# Reviewing a minibinder against a GIY-YIG nuclease

The starting design was an 87-residue helical minibinder that laid its first two helices against a GIY-YIG nuclease family protein from Mycolicibacterium, whose sequence here may represent a single domain.

Target: MKWEQFTTLEAAAKFAPTSPGVYAIGTVSRLHGLPISTSWAYIGMAKNLRQRIAQHLPNSEFNKMLRAWIHANHAVVEIWTKKLTSADEADALETLMIGELNPIFNTMKRTNLGKKDDNEQS

Starting design: NSREEDREEFMEDFEEFSEMVKEFIEEVKEAMKTGVPTEEARRLARKYQNLMTMFSAMMAFLRLNFEDEEELERLRRRLERLLRLLQ

Here is the predicted structure of the unmutated complex.
């Protein structure tokens, strides 16, 4: 299964698979269409990718810094999804990718610690 | 969400971000003193990029959520001072 690109959050919220999987929110710098650098701000996993990605829409996103960042960068933000066969597989890949990339919105602890029993945003 | 809640949330995020920047600076100082393999240099470069993403997010948050231009300017200066440590 391969990574699928969405060039807007709205497109991803409408057309991402309804399957388990992993997704990445970030920017891809391009020169005449050639990717020259990437910056991955957040990695997530879900049992239903489409449903989870829709929660990042402005009216639904609780993380105010992530919401502000997406808003300010809406023209260059991309969402990439990888469909997987199970939530366990998605959880494993998410853990690996967070460890490798240390995306800032996965790393900074928010004062949302009142949700400690929900240790993963997703 | 009151402006006071937004201010408190920003300041908590700023404090955490400030600690991350200070930690990164110490990592860079140690790397410069000892030298590092290519893999560690790439990790530090990625960490720098991630810190710049949060700086961008905080600047965006300040512009979107504060009407008081003087308070915005004070917070912006603190954030920019912190960024200068990354240079």
């Amino acid at each position: 299964m391969k990574w699928e690109q969405f060039t807007t959050l709205e497109a991803a919220a409408k057309f991402a698979p309804t399957s388990p999987g992993v997704y990445a929110i970030g920017t891809v710098s391009r020169l005449h269409g050639l990717p020259i650098s990437t910056s991955w701000a957040y990695i997530g996993m879900a049992k239903n990718l489409r449903q989870r990605i829709a929660q990042h829409l402005p009216n639904s996103e609780f993380n105010k810094m992530l919401r502000a960042w997406i808003h300010a960068n809406h023209a260059v933000v991309e969402i990439w999804t990888k469909k997987l066969t199970s939530a366990d597989e998605a959880d494993a890949l998410e853990t690996l990718m967070i460890g490798e990339l240390n995306p800032i919105f996965n790393t900074m602890k928010r004062t949302n610690l009142g949700k400690k029993d929900d240790n993963e945003q997703s | 969400n009151s402006r006071e809640e937004d201010r408190e949330e920003f300041m908590e995020d700023f404090e955490e971000f400030s600690e991350m920047v200070k930690e990164f600076i110490e990592e860079v100082k140690e790397a410069m003193k000892t030298g590092v393999p290519t893999e560690e240099a790439r990790r530090l470069a990625r960490k720098y990029q991630n810190l710049m993403t949060m700086f961008s997010a905080m600047m965006a948050f300040l512009r979107l959520n504060f009407e008081d231009e003087e308070e915005l300017e004070r917070l912006r200066r603190r954030l920019e001072r912190l960024l200068r440590l990354l240079q």

On binder helix 1, D6 and E9 formed salt bridges with target K64, while D13, E16 and M20 lay along target M108. Helix 2 ran from R46 and N50, which hydrogen-bonded to the target backbone at E100–N102, past T53 and M54 on target I104, to F61 and L64 on the target helix spanning K64–H71.

All structures and binding effects here were computed, and none was checked by experiment. Each trial made swaps in the best binder so far, the incumbent, and was compared with it.

## Trial 1: R46V, F61N

R46 had hydrogen-bonded to the backbone of target E100, and F61 had rested on target K64 and M65. The variant ranked lower. V46 touched target L101 but could not make the hydrogen bond, and N61 only grazed the target. Losing either the bond or the aromatic cover may have hurt.

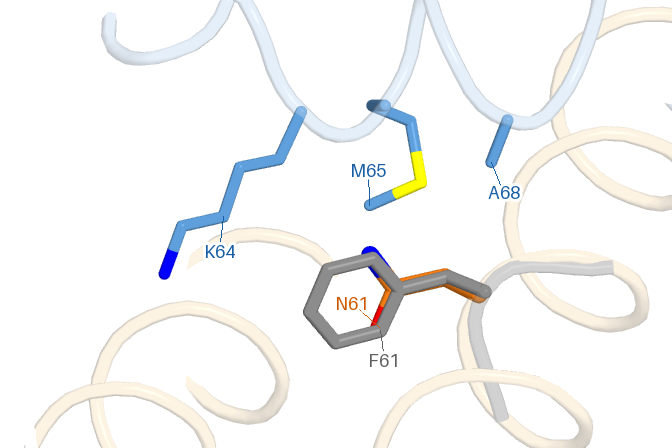
F61N beside target K64, M65 and A68, with the old side chain gray, the new one orange and target residues blue. In every panel, a dashed line is a polar contact in that particular model; the discussion ignores those that don't recur across predictions.

## Trial 2: M20N, T38G, R46Q

M20 had lain against target I104 and M108, R46 had bonded to target E100, and binder T38 had no lasting contact. Predicted affinity was lower. Q46 bonded to the backbone of target L101, but N20 lost hold of the target. That lost nonpolar contact, or a glycine loosening helix 2, could account for it.

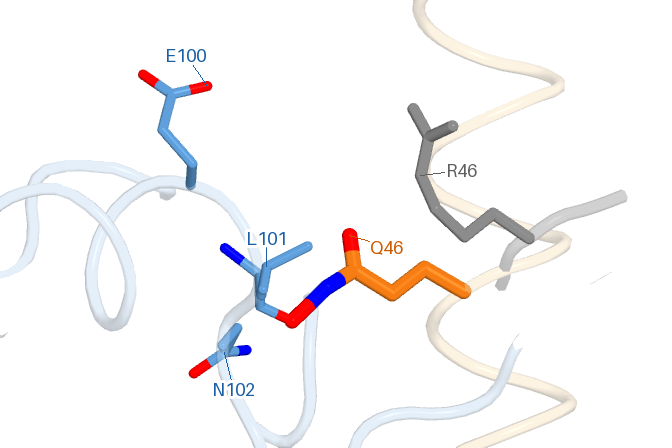
R46Q with target E100, L101 and N102.

## Trial 3: N1Y, D6Q, N50T

N1 had brushed target K64 and D6 had paired with its charge, while N50 had bonded to the backbone of target L101 and N102. The result was a large predicted loss, with no reliable placement of the binder. Glutamine cannot form a salt bridge and threonine has less reach than asparagine, but the cause remained unclear.

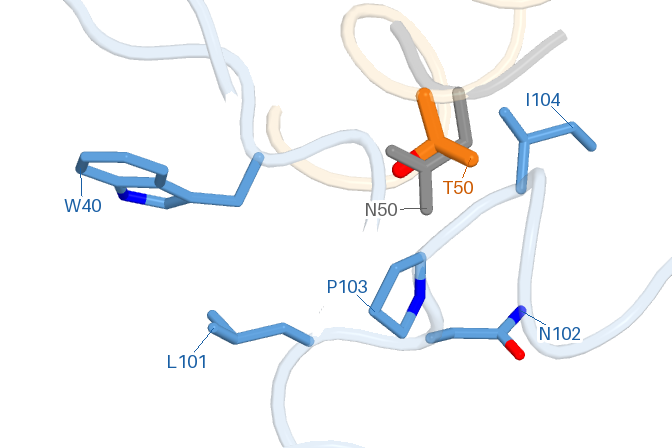
N50T with target W40 and L101 through I104.

## Trial 4: D13N, R46Q

D13 had touched target M65 and M108 and formed a salt bridge with target R110; R46 had bonded to target E100. This was a better predicted binder and became the incumbent. Q46 hydrogen-bonded to the backbone of both target E100 and L101 and leaned on L101, while N13 kept only target M65. A neutral amide may suit either spot, though neither swap was tested alone. Q46 had also appeared in trial 2, which casts suspicion on its companions there.

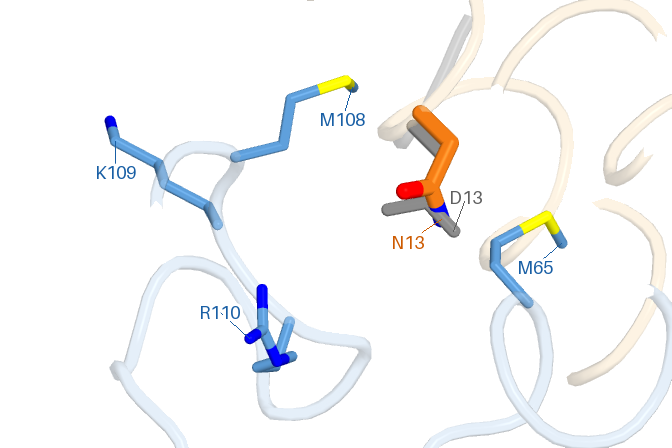
D13N with target M65, M108, K109 and R110.

## Trial 5: N13R, S56N, F61L

N13 and F61 had both met target M65, with F61 also covering target K64; S56 had skimmed target W69 and N73. Computed binding went down sharply. R13 and N56 kept similar contacts, while L61 traded target K64 for A68. The smaller side chain at 61, or a positive charge near target R110, may have been responsible.

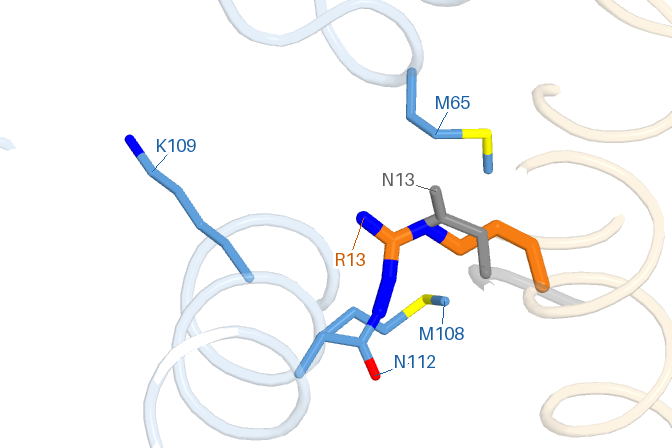
N13R with target M65, M108, K109 and N112.

## Trial 6: M20H, F61W, R74D

M20 had sat on target I104 and M108, F61 had sat on target K64 and M65, and R74 in helix 3 had no steady partner. The variant ranked far lower. H20 made only glancing contact, but W61 retained the old partners and added target A68. Extra contact evidently did not ensure a better fit, and the contacts alone did not explain so large a drop.

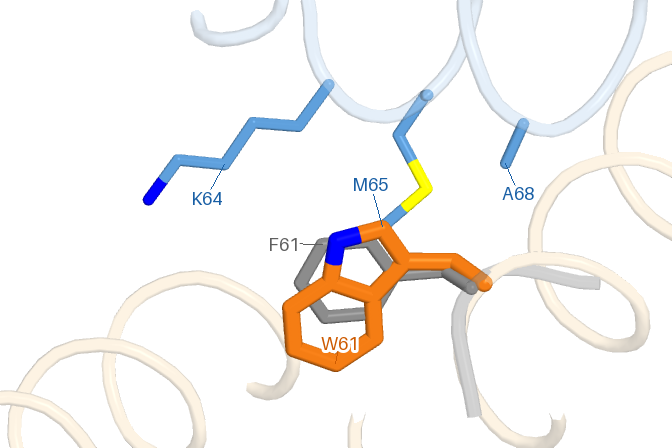
F61W with target K64, M65 and A68.

## Trial 7: E16V, T53I, F61E

E16 had touched target M108 and bonded to the K109 backbone. T53 had hydrogen-bonded to target S39 beside W69 and I104, and F61 had covered target K64 and M65. Predicted affinity was much lower. I53 extended to target A41 and F105, but V16 and E61 hardly reached their partners. Replacing an aromatic ring with a charge beside target M65 was a plausible cause.

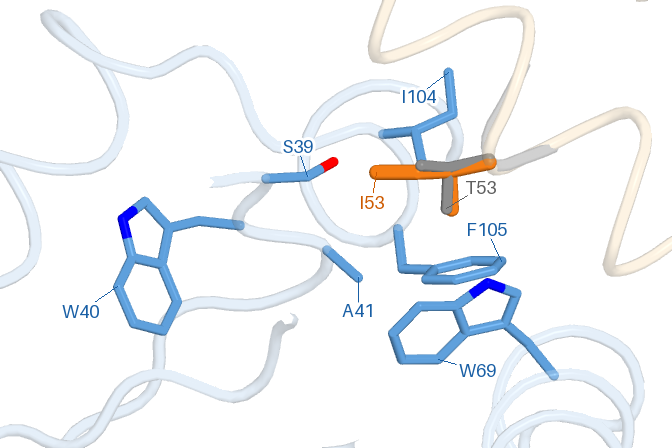
T53I with target S39, W40, A41, W69, I104 and F105.

## Trial 8: E8Q, T53I, R63D

T53 had bonded to target S39 and touched W69 and I104. E8 had no steady contact, and R63 had just brushed target A72. Computed binding went up, and all three swaps were carried forward. I53 gave up the hydrogen bond and nestled among target S39, A41, W69, I104 and F105, a largely nonpolar pocket suited to isoleucine.

Q8 and D63 made no lasting contact, so I53 was the likeliest contributor, although both also changed the binder's charge. Its presence here suggested that the other swaps had driven the predicted loss in trial 7.

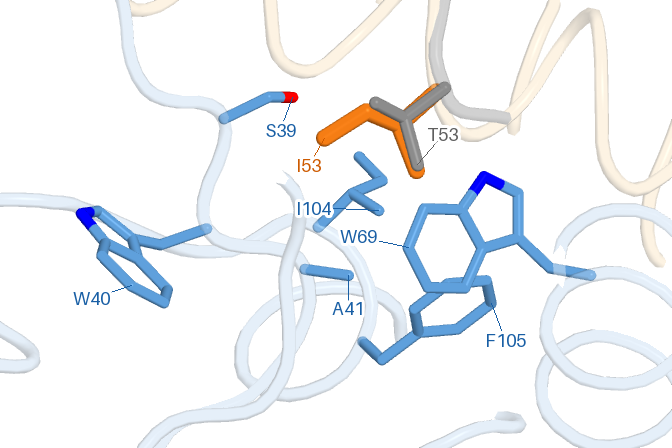
T53I amid target S39, W40, A41, W69, I104 and F105.

## Trial 9: M54L, A60G, N65Y

M54 had touched target M65, I104, F105 and M108, A60 had touched target A68, and binder N65 had been free of steady contact. The swaps brought a predicted gain and a new incumbent. Y65 lay against target K64 and hydrogen-bonded to R67, a natural use of tyrosine's ring and hydroxyl. L54 retained only target M108 and G60 made slight contact, while S56 gained a bond to target N73 and F61 reached target A68. The smaller residues may have let helix 2 settle differently, but credit could not be divided.

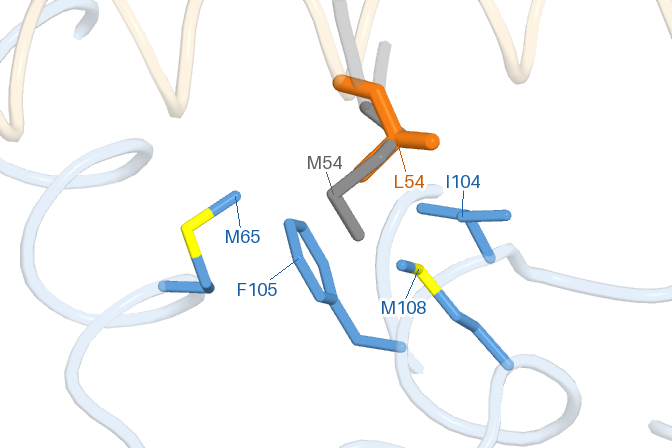
M54L with target M65, I104, F105 and M108.

## Trial 10: S2E, Q8R, E39R

None of these binder residues had engaged the target steadily. Predicted affinity was about the same, and the incumbent stayed. The replacements also found no partners, suggesting that these positions off the interface could tolerate changes of charge.

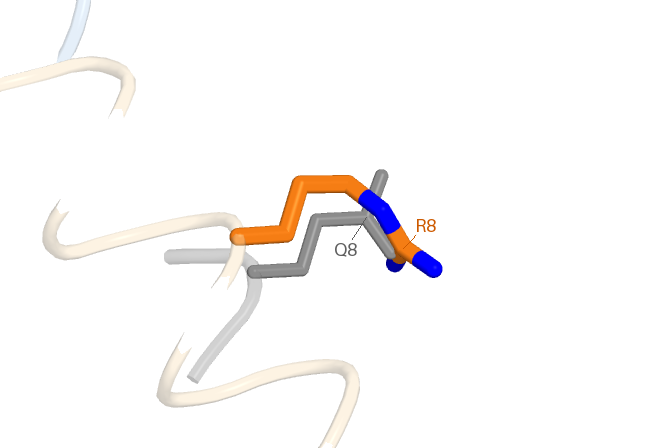
Q8R, with no target residue near enough to be drawn.

## Trial 11: M20K, I53A, A57P

M20 by then only grazed target I104, I53 filled the pocket, and A57 sat against target W69. This was a far poorer predicted binder, without a dependable binding position. Alanine would leave much of the pocket empty, and proline, lacking a backbone NH, probably disrupted helix 2.

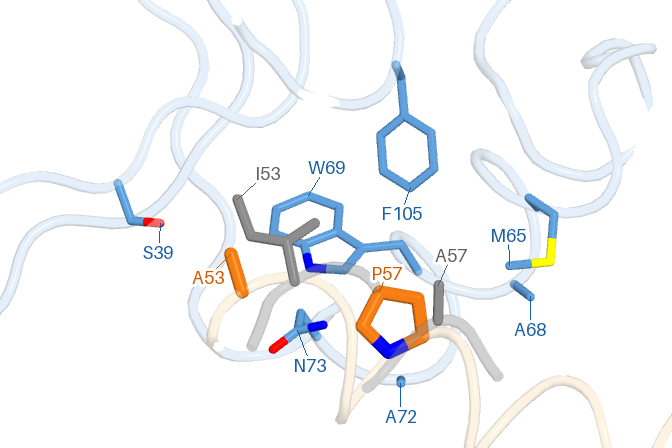
I53A and A57P laid onto the incumbent's pose, with target S39, M65, A68, W69, A72, N73 and F105.

## Trial 12: D6Y, Q46P, I53P

D6 had paired with target K64, Q46 had bonded to target E100 and L101, and I53 had occupied the pocket. Computed binding fell steeply, and the complex could not be modeled with confidence. Besides removing those side chains, the swaps put two prolines into the main binding helix, probably distorting it.

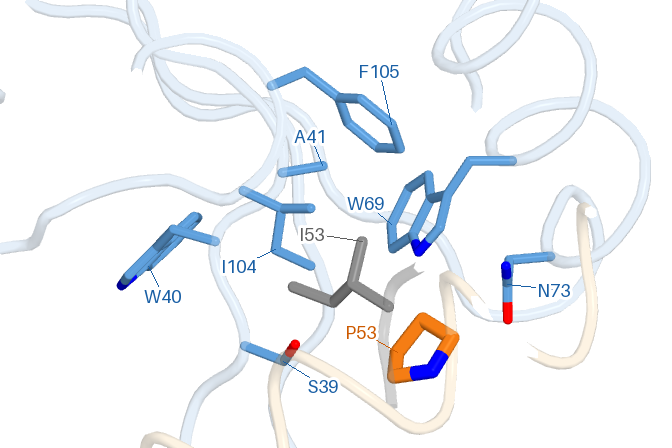
I53P with target S39, W40, A41, W69, N73, I104 and F105.

## Trial 13: Q46M, Q49L, L64S

Q46 had bonded to the backbone of target E100 and L101, and Q49 to that of target T38. Binder L64 had rested on target R67, A68 and H71. The variant ranked much lower, and its placement was uncertain. Methionine and leucine cannot replace those hydrogen bonds, and serine offers little nonpolar surface, so helix 2 probably lost its hold at both ends of the interface.

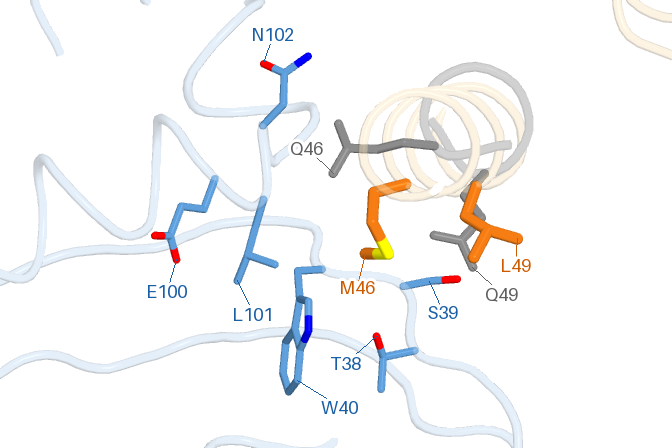
Q46M and Q49L with target T38, S39, W40, E100, L101 and N102.

## Trial 14: D6W, D63W

D6 had formed the salt bridge with target K64, and D63 had by then acquired a hydrogen bond to target H71. A large predicted loss followed. W6 leaned on target K64, W63 found no steady partner, and Y65 lost its contact with that lysine. Bulk seemed a poor substitute for acidic groups along this lysine- and arginine-bearing helix.

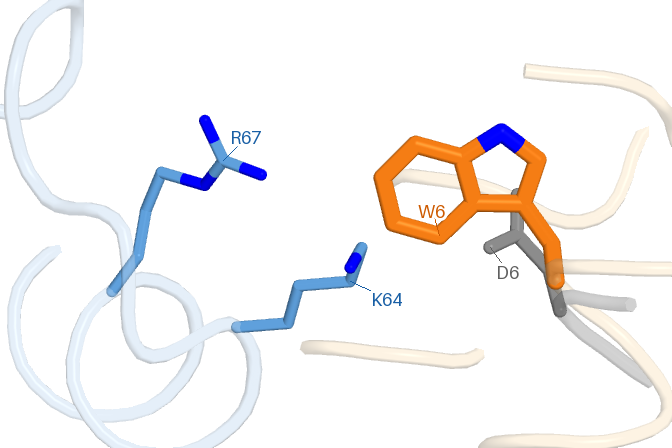
D6W with target K64 and R67.

## Trial 15: E9A, N50M, I53K

E9 had lain against target K64, N50 had bonded to the backbone of target N102 and I104, and I53 had filled the pocket. Predicted affinity was far lower, and no trustworthy arrangement emerged. Forcing a charged lysine among target W69, I104 and F105 was the most obvious liability, though the other swaps may have contributed.

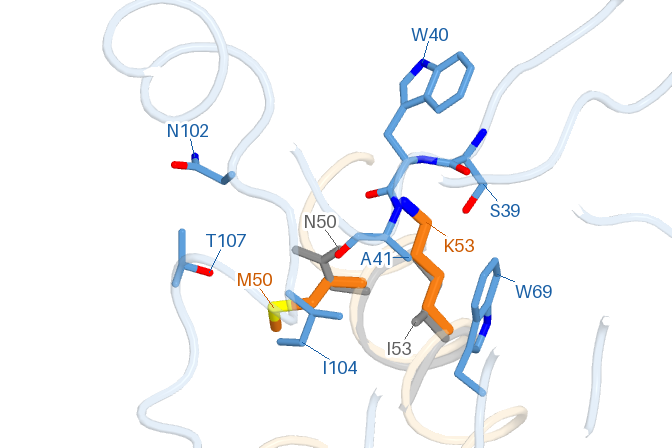
I53K and N50M laid onto the incumbent's pose, with target S39, W40, A41, W69, N102, I104 and T107.

## Trial 16: E9L, E16L, N50D

E9 had touched target K64, E16 had touched target M108, and N50 had bonded to the target backbone at N102 and I104. The variant ranked about level with the incumbent, which was retained. Both leucines preserved the old contacts, suggesting that those positions mainly supplied nonpolar surface. D50 lost the bonds, and Q46 lost its own as well. Either these were dispensable here or the leucines compensated.

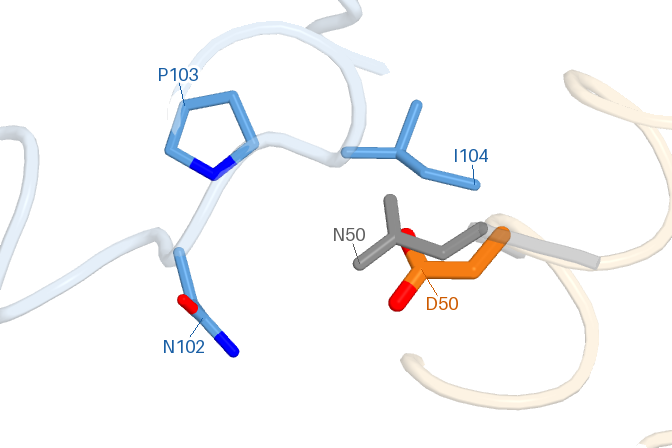
N50D with target N102, P103 and I104.

## Trial 17: E9G, I53L

E9 had rested on target K64, and I53 on target A41, W69, I104 and F105. Computed binding went down heavily. G9 lost its contact and may have destabilized helix 1. L53 stayed in the pocket but missed target F105, so branching may matter there, although the glycine could also explain the drop.

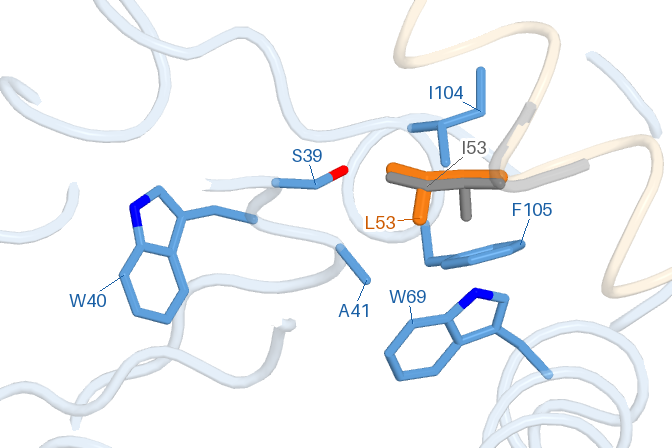
I53L with target S39, W40, A41, W69, I104 and F105.

## The resulting design

The best design came from trial 9 and carried E8Q, D13N, R46Q, T53I, M54L, A60G, R63D and N65Y. It was a far better predicted binder than the start, with a confidently modeled interface.

Final design: NSREEDRQEFMENFEEFSEMVKEFIEEVKEAMKTGVPTEEARRLAQKYQNLMILFSAMMGFLDLYFEDEEELERLRRRLERLLRLLQ

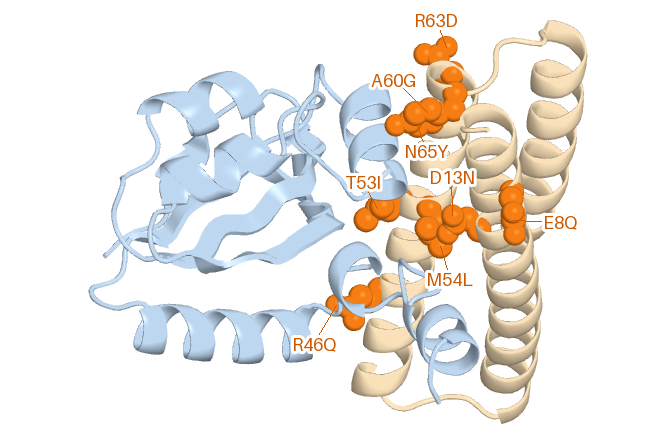
The final complex, with the target pale blue, the binder pale orange and side chains that differ from the start as orange spheres.

## What this target wants

The predictions favored an intact helix 2 with a nonpolar center and polar edges, though every trial combined swaps and so left individual preferences tentative. At the center, they favored isoleucine at binder position 53 against target A41, W69, I104 and F105, flanked by L54 on target M108 and A57 on target W69. Phenylalanine at 61 covered target K64, M65 and A68, and every variant replacing it ranked lower. Binder L64 and Y65 extended that cover to target R67 and H71.

At the edges, they favored amides at 46 and 49 to meet the target backbone, with asparagine at 50 less clearly required. They also favored a neutral amide at 13 by target M65, and acids at 6 and 63 for target K64 and H71. Positions 9 and 16 accepted glutamate or leucine, and 2, 8 and 39 appeared permissive.

The predictions argued against proline in helix 2, a small or charged residue at 53, and trading polar contacts at the edges for bulk alone.